Designing a nanobody against a YlxR domain-containing protein

The target is a YlxR domain-containing protein from Candidatus Melainabacteria.

Target sequence: MVKITRVHNTRNILINPPSTYFGRSSYICYNKECVQNVIKRKKLPKSLKTEISQEIIEQIKNLTGIK

Starting nanobody, numbered sequentially along the chain: QVQLVESGGGLVQAGGSLRLSCAVSGRTSSVTTMGWFRQAPGKEREFVATIRWRSGYTLYADSVKGRFTISRDTAKNMVFLQMNSLKIEDTALYYCAVLTYYVNFYLVRADYFNYWGQGTQVTVSS

The two are predicted to dock like this:
């Protein structure tokens, strides 16, 4: 699973950090259909309670082998 | 899965210069940021300088800005710290550190770095 963490009280995003200590996390399976659905339905902004930039979306796609 | 080895520390007179080196081995393709931190006796480890591996973008602590230069050699998987105009207060154990996951910000906190070297001592005398 890919772990996406928003650092508490910030808009700072970590992808696969070594700890969950830093803040709120959301998890995405490496499956292409899972990742595409999470992106399409904007599940990350809802679960992390922050805007998710296109740069972050592209990093998730690259990590999971989409495109 | 990443190993770090620092070198280049030593004893130097105030006003002098040293160049620290850090060799990175193992799964080096996952490295996103490299940095130097230092710890003086009785103090917390403090940020010195970081460099984004791909872009080469650098950040420095205010206390070293203009005197220290961080650089990298991507072909050799090395990071360097050129320290000029050294002061007694620069005396510390200097650590090389790397960050092997993506962050969307320019980071200065030690607790984000997940691999550390053993440290190399820099002692500045009057």
């Amino acid at each position: 699973m890919v772990k996406i963490t928003r650092v508490h009280n910030t808009r700072n995003i970590l992808i696969n950090p070594p700890s969950t200590y830093f803040g709120r996390s959301s998890y995405i399976c490496y499956n292409k259909e899972c990742v595409q659905n999470v992106i399409k339905r904007k599940k990350l902004p809802k679960s992390l309670k922050t805007e998710i930039s296109q740069e972050i979306i592209e990093q998730i796609k690259n990590l999971t082998g989409i495109k | 899965q990443v190993q770090l080895v620092e070198s280049g520390g030593g004893l130097v007179q105030a006003g002098g210069s040293l160049r620290l080196s850090c060799a990175v081995s193992g799964r080096t393709s996952s490295v996103t940021t490299m940095g130097w931190f230092r710890q003086a006796p009785g103090k917390e480890r403090e940020f010195v300088a970081t460099i984004r591996w791909r872009s080469g973008y650098t950040l420095y602590a205010d206390s070293v800005k203009g005197r220290f230069t961080i650089s990298r050699d991507t072909a050799k998987n090395m990071v360097f710290l050129q320290m000029n105009s050294l002061k007694i207060e620069d005396t510390a154990l200097y650590y090389c550190a790397v960050l092997t996951y993506y962050v969307n910000f320019y980071l200065v906190r030690a607790d984000y770095f997940n691999y550390w070297g053993q440290g190399t001592q820099v002692t500045v005398s009057s």

All structures and binding effects here are computed rather than measured.

Variant 1. The change is Y101I, in the binder's CDR3 loop, where the tyrosine lies against target L14, N16, P17 and P18. Y101I leaves the nanobody a far weaker predicted binder than the starting design. No reliable bound arrangement emerges, so the reason is an inference: a short, branched side chain probably cannot cover the two prolines as a flat ring does.

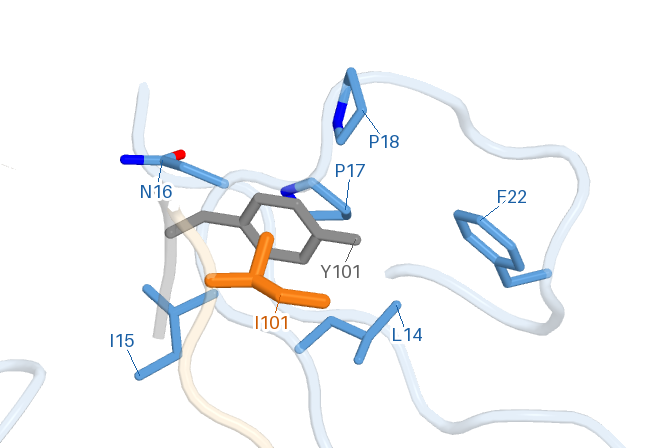
Y101I laid onto the earlier design's pose, with the old side chain in gray, the new one in orange and target residues, including L14, P17 and P18, in blue. Only one of the repeated predictions is pictured each time, with dashes for its possible hydrogen bonds; some don't hold up in repeat predictions, and the text doesn't count them.

Variant 2. N104Q lengthens a binder residue that touches target N12, I13 and I56 and hydrogen bonds to the I13 backbone through both its main chain and its side chain. With this change, binding is expected to drop steeply. The complex cannot be modelled with confidence. Since glutamine keeps the amide, the likely problem is reach, with one extra methylene carrying that group past its partner.

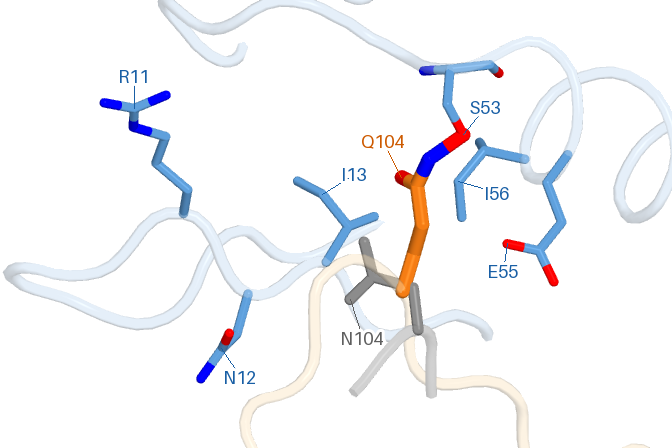
N104Q beside target N12, I13 and I56.

Variant 3. V103W puts the largest side chain in place of a binder valine that rests on target L14. In the prediction, it appears to impair binding severely. The tryptophan's position is uncertain. Its neighbours on both sides pair with the target backbone in the starting design, so extra bulk here may prevent that close approach.

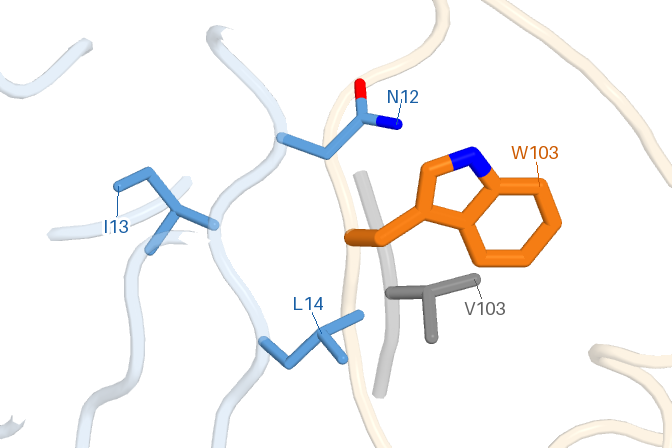
V103W with target N12, I13 and L14.

Variant 4. Y102N replaces a binder tyrosine that contacts target I15, I56 and Q59, hydrogen bonds to E55 and pairs backbone to backbone with I15. The computed consequence is that binding worsens greatly, and no dependable pose is found. Asparagine can form hydrogen bonds, but it is probably too small to span the target's strand and helix as the ring does.

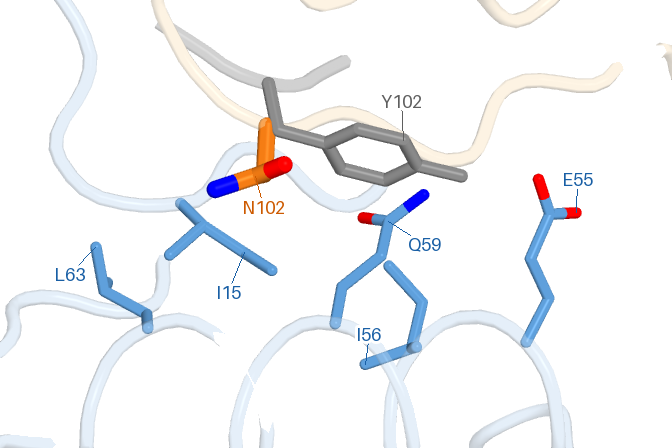
Y102N near target I15, E55, I56 and Q59.

Variant 5. Y102K puts a positive charge where the same tyrosine meets target I15, I56, Q59 and the acidic E55. Predicted affinity stands far below that of the best design so far, still the starting one. The model is too unsure to show new contacts. Lysine could in principle pair with E55, but that apparently does not make up for the ring.

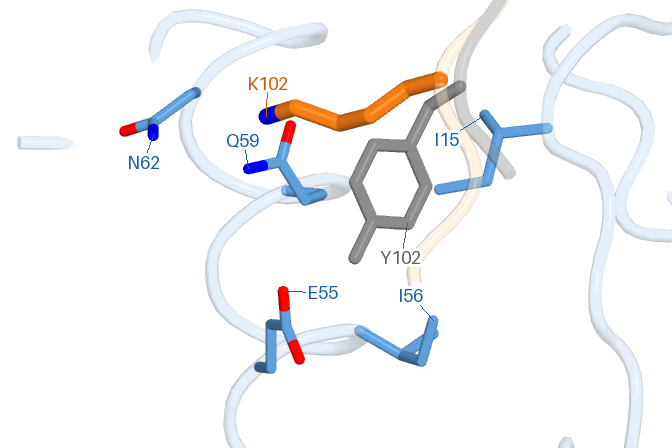
Y102K laid onto the earlier design's pose, near target I15, E55, I56 and Q59.

Variant 6. Y101F removes only the hydroxyl from the binder ring on target L14, N16, P17 and P18. This leaves a weaker predicted binder. Phenylalanine keeps L14 and both prolines and trades N16 for target Y21. Elsewhere, binder R54 reaches target N62, binder N104 gains a hydrogen bond to the target R11 backbone, and binder Y112 moves from target F22 to Y21. The ring seems enough to preserve a defined complex, but these contacts do not explain the decline.

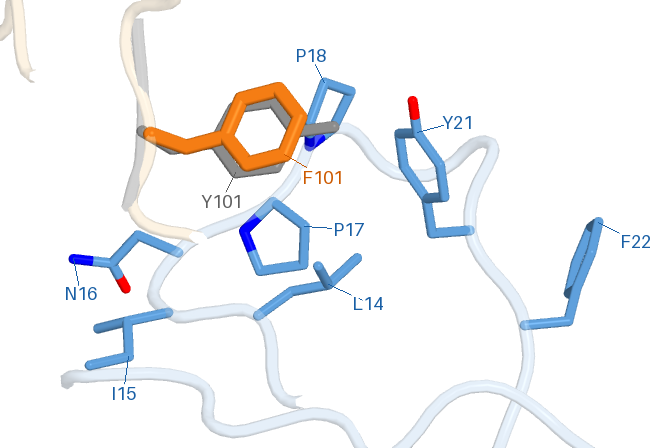
Y101F among target L14, N16, P17, P18 and Y21.

Variant 7. Y101R brings a long, charged side chain to the binder position covering target L14 and N16 through P18. If it is applied, modelled binding falls sharply. There is no trustworthy placement for this variant. Arginine has a flat tip, but its charge and flexibility probably suit this largely nonpolar patch poorly.

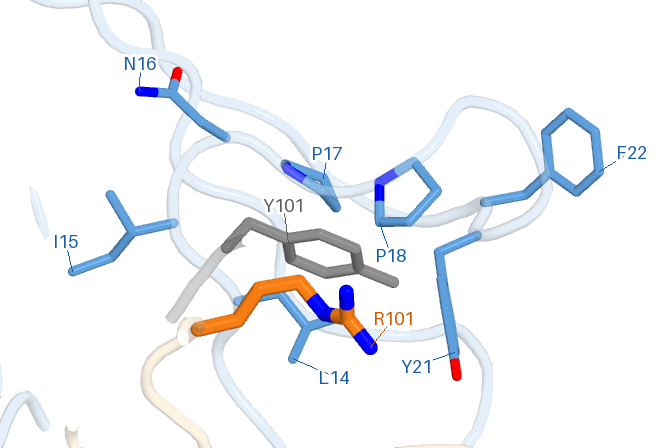
Y101R with target L14, P17, P18 and Y21.

Variant 8. Y102R tries arginine in place of the binder tyrosine that sits on target I15, I56 and Q59 and bonds to E55. It appears to impair predicted binding heavily, and the binding geometry is unresolved. Together with the lysine result, this suggests that a nearby glutamate is not reason enough to trade an aromatic ring for a cation.

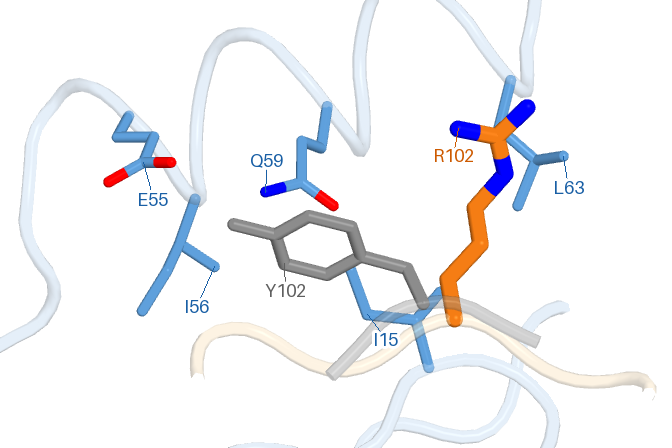
Y102R beside target I15, E55, I56 and Q59.

Variant 9. N104W swaps in an indole for the binder's small amide, which bonds to the target I13 backbone next to N12 and I56. Here the calculation has binding worsening by a wide margin, with no convincing complex. Tryptophan is probably too bulky for the site and unable to reproduce the amide's hydrogen bonding.

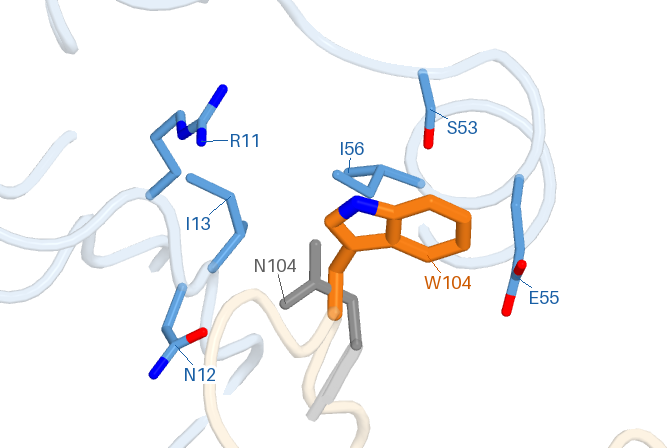
N104W near target R11, N12, I13 and I56.

Variant 10. V103G removes the binder side chain that leans on target L14. Computed affinity afterwards is below that of the best design so far. The loss is smaller than with tryptophan, though this pose is also uncertain. Glycine gives up a nonpolar contact and may loosen a stretch that valine helps keep extended.

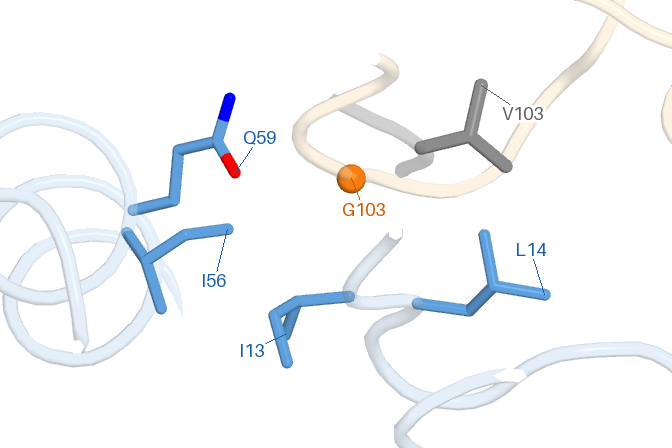
V103G with target I13, L14, I56 and Q59.

Variant 11. Y101V places a small, branched residue where the binder's tyrosine spans target L14, N16, P17 and P18. The nanobody comes out a much weaker binder in the prediction and cannot be placed reliably. As with isoleucine, hydrophobicity alone seems insufficient without the breadth of a ring.

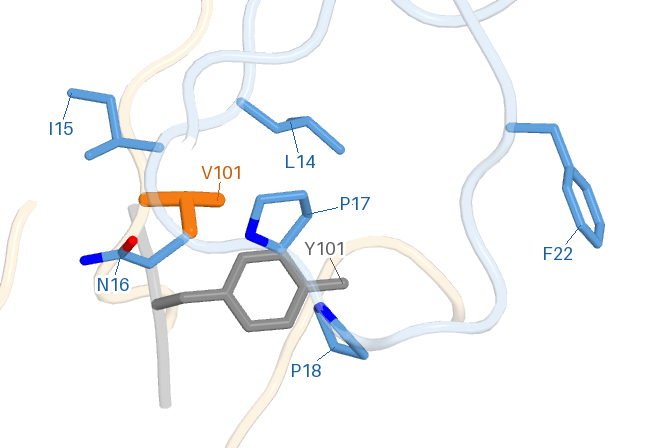
Y101V beside target L14, N16, P17 and P18.

Variant 12. Y101L replaces that tyrosine, on the same target leucine, asparagine and prolines, with a side chain that branches farther from the backbone. With it, binding is predicted to go far down, and the modelling settles on no clear arrangement. Branching near the backbone is therefore unlikely to be the whole problem with isoleucine and valine. The missing aromatic ring is what all the large losses here share.

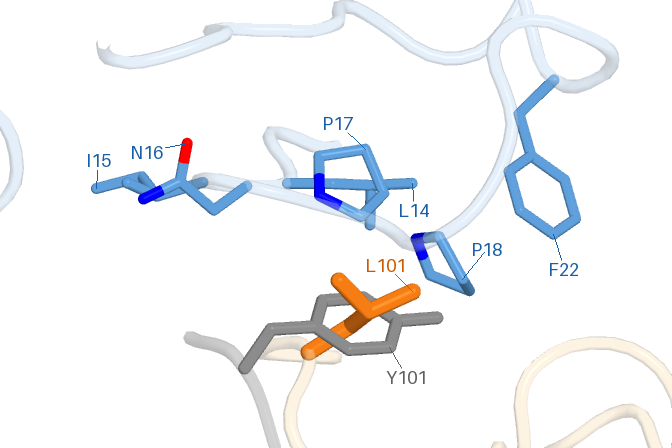
Y101L laid onto the earlier design's pose, with target L14, N16, P17 and P18.

Variant 13. F105L trims a binder phenylalanine that contacts target N12 and L14. It appears to improve modelled binding, and the change is carried forward. The leucine only grazes N12, but new hydrogen bonds form elsewhere: binder Y101 and the backbone of binder D111 both reach target Y21, and binder N104 reaches the target R11 backbone. Binder Y112 loses its contact with target F22. The gain may be indirect, with a smaller residue letting the rest of the loop settle more favorably.

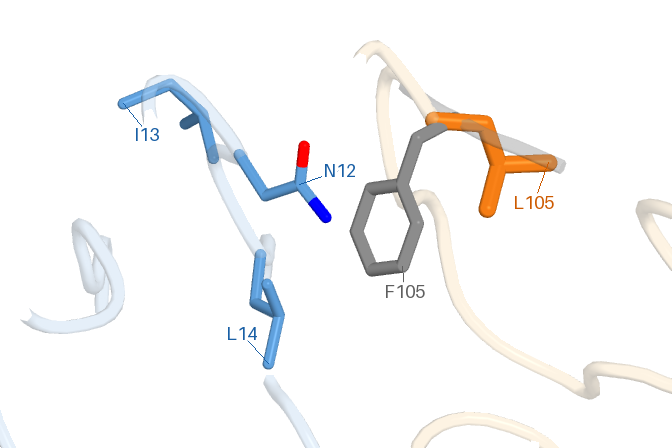
F105L next to target N12, I13 and L14.

Variant 14. N104I, made on the F105L design, replaces a binder amide that now bonds to the backbones of target R11 and I13 while touching N12 and I56. The predicted result is that binding worsens drastically. No new contacts can be assigned with confidence. Isoleucine is fairly close to asparagine in size, so the likely cost is the loss of side-chain hydrogen bonds.

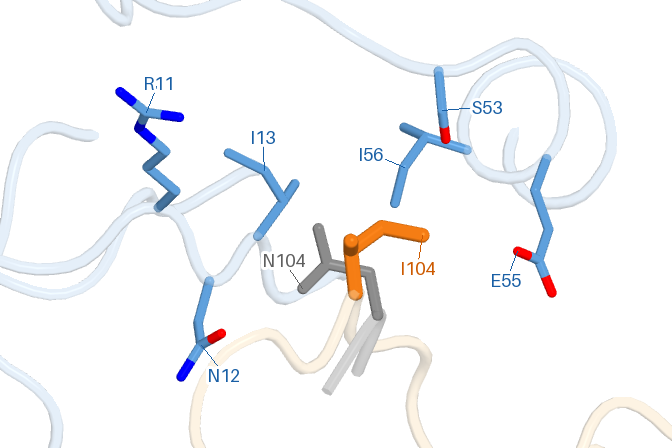
N104I with target R11, N12, I13 and I56.

Variant 15. L107H alters a binder residue whose backbone hydrogen bonds to target N12. Expected affinity stands about level with that of the best design so far, and leucine stays. Histidine keeps the same bond, and a contact made through the main chain plausibly explains why this swap is tolerated.

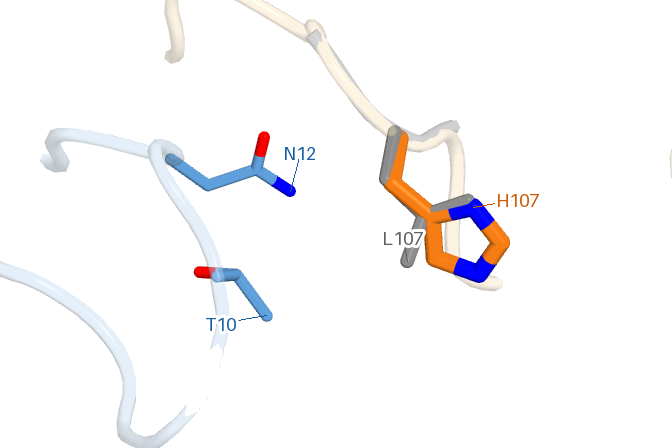
L107H near target T10 and N12.

Variant 16. L107D introduces a negative charge at that binder position, linked by its backbone to target N12. This leaves a weaker binder by computation. The backbone bond survives, but binder N104 loses its side-chain hydrogen bonds to target R11 and I13, along with its packing against N12. Aspartate seems to do its harm by disturbing that nearby anchor, which histidine leaves intact.

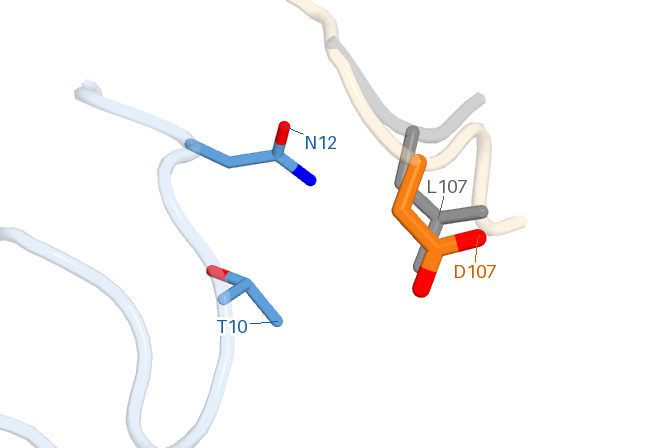
L107D near target T10 and N12.

Variant 17. Y106E replaces a binder tyrosine that lies against target R11 and bonds through its backbone to target N12. When it is applied, predicted binding goes up, so it joins F105L in the best design so far. Glutamate still touches R11 and adds a salt bridge to it, while this position's bond to N12 disappears. The charge pairing probably outweighs that loss.

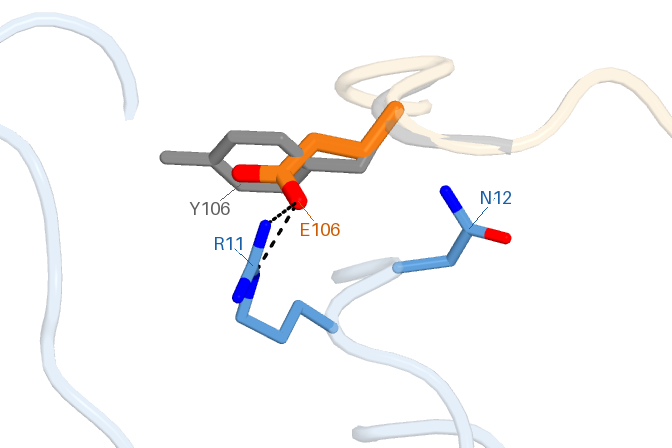
Y106E beside target R11 and N12.

Variant 18. N104Y, on the design carrying both changes, puts a phenol where the binder's asparagine holds the target R11 and I13 backbones beside N12 and I56. It appears to impair computed binding greatly, leaving no credible pose. Tyrosine can donate a hydrogen bond, but probably from much too far out, consistent with a site that needs both short length and polarity.

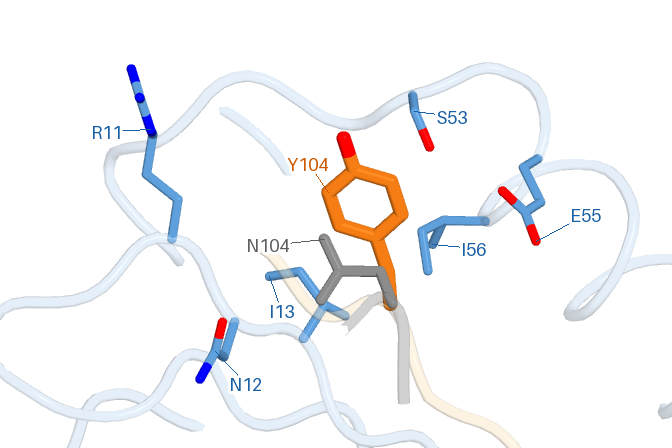
N104Y among target R11, N12, I13 and I56.

Variant 19. Y112D replaces a binder tyrosine that contacts target V7, N12, L14 and Y21 and hydrogen bonds to N12. For this change, the prediction is that binding worsens sharply. Where the aspartate would sit is unclear. It presumably leaves V7 and L14 poorly covered and brings a charge close to nonpolar surface.

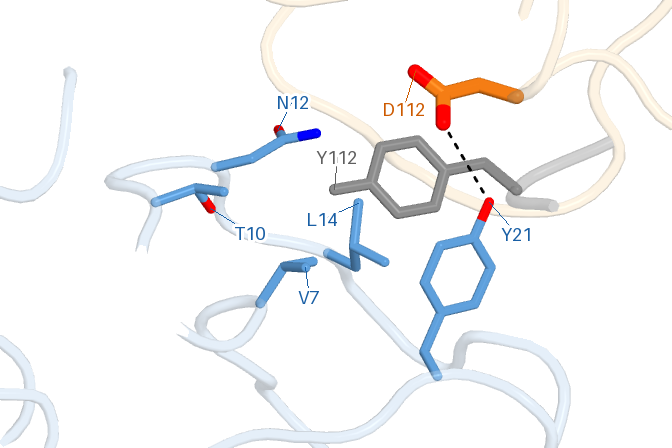
Y112D with target V7, N12, L14 and Y21.

The best design overall carries F105L and Y106E. It is predicted to bind far better than the starting nanobody, with moderate confidence in the modelled interface.

Final sequence: QVQLVESGGGLVQAGGSLRLSCAVSGRTSSVTTMGWFRQAPGKEREFVATIRWRSGYTLYADSVKGRFTISRDTAKNMVFLQMNSLKIEDTALYYCAVLTYYVNLELVRADYFNYWGQGTQVTVSS

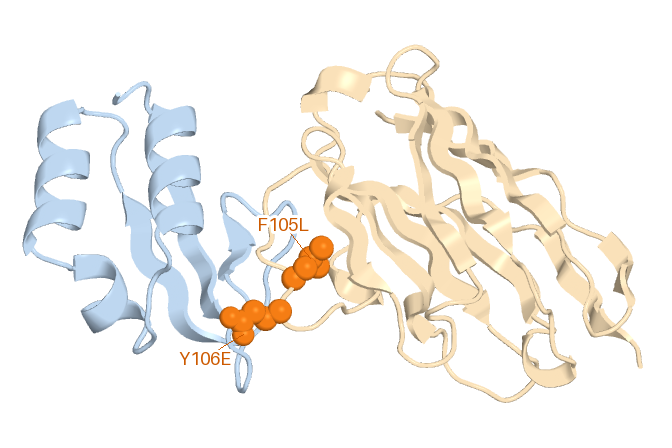
The whole final complex, with the target in pale blue, the binder in pale orange and the side chains that differ from the start as orange spheres.

The predictions favor a CDR3 that runs along the target's I13 to I15 strand, pairing with its backbone through binder positions 102 and 104. At 104 they favor asparagine, whose short amide also reaches the backbones of target R11 and I13. Longer, aromatic and nonpolar replacements all fare far worse. At binder 103, valine against target L14 does better than either glycine or tryptophan.

Three binder tyrosines supply much of the surrounding contact. Y101 covers target L14, P17 and P18 and bonds to Y21. Y102 bridges target I15 and the helix bearing E55, I56 and Q59. Y112 covers target V7, L14 and Y21 and bonds to N12. Every nonaromatic replacement tried at these positions brings a large predicted loss, and even phenylalanine falls short at 101.

The room for adjustment lies in binder positions 105 to 107. The predictions prefer leucine to phenylalanine at 105, favor glutamate at 106 opposite target R11, and accept leucine or histidine at 107. They argue against aspartate at 107, against trading any of the three anchoring tyrosines for a charge, and against changes that disturb the hydrogen bonds of binder N104.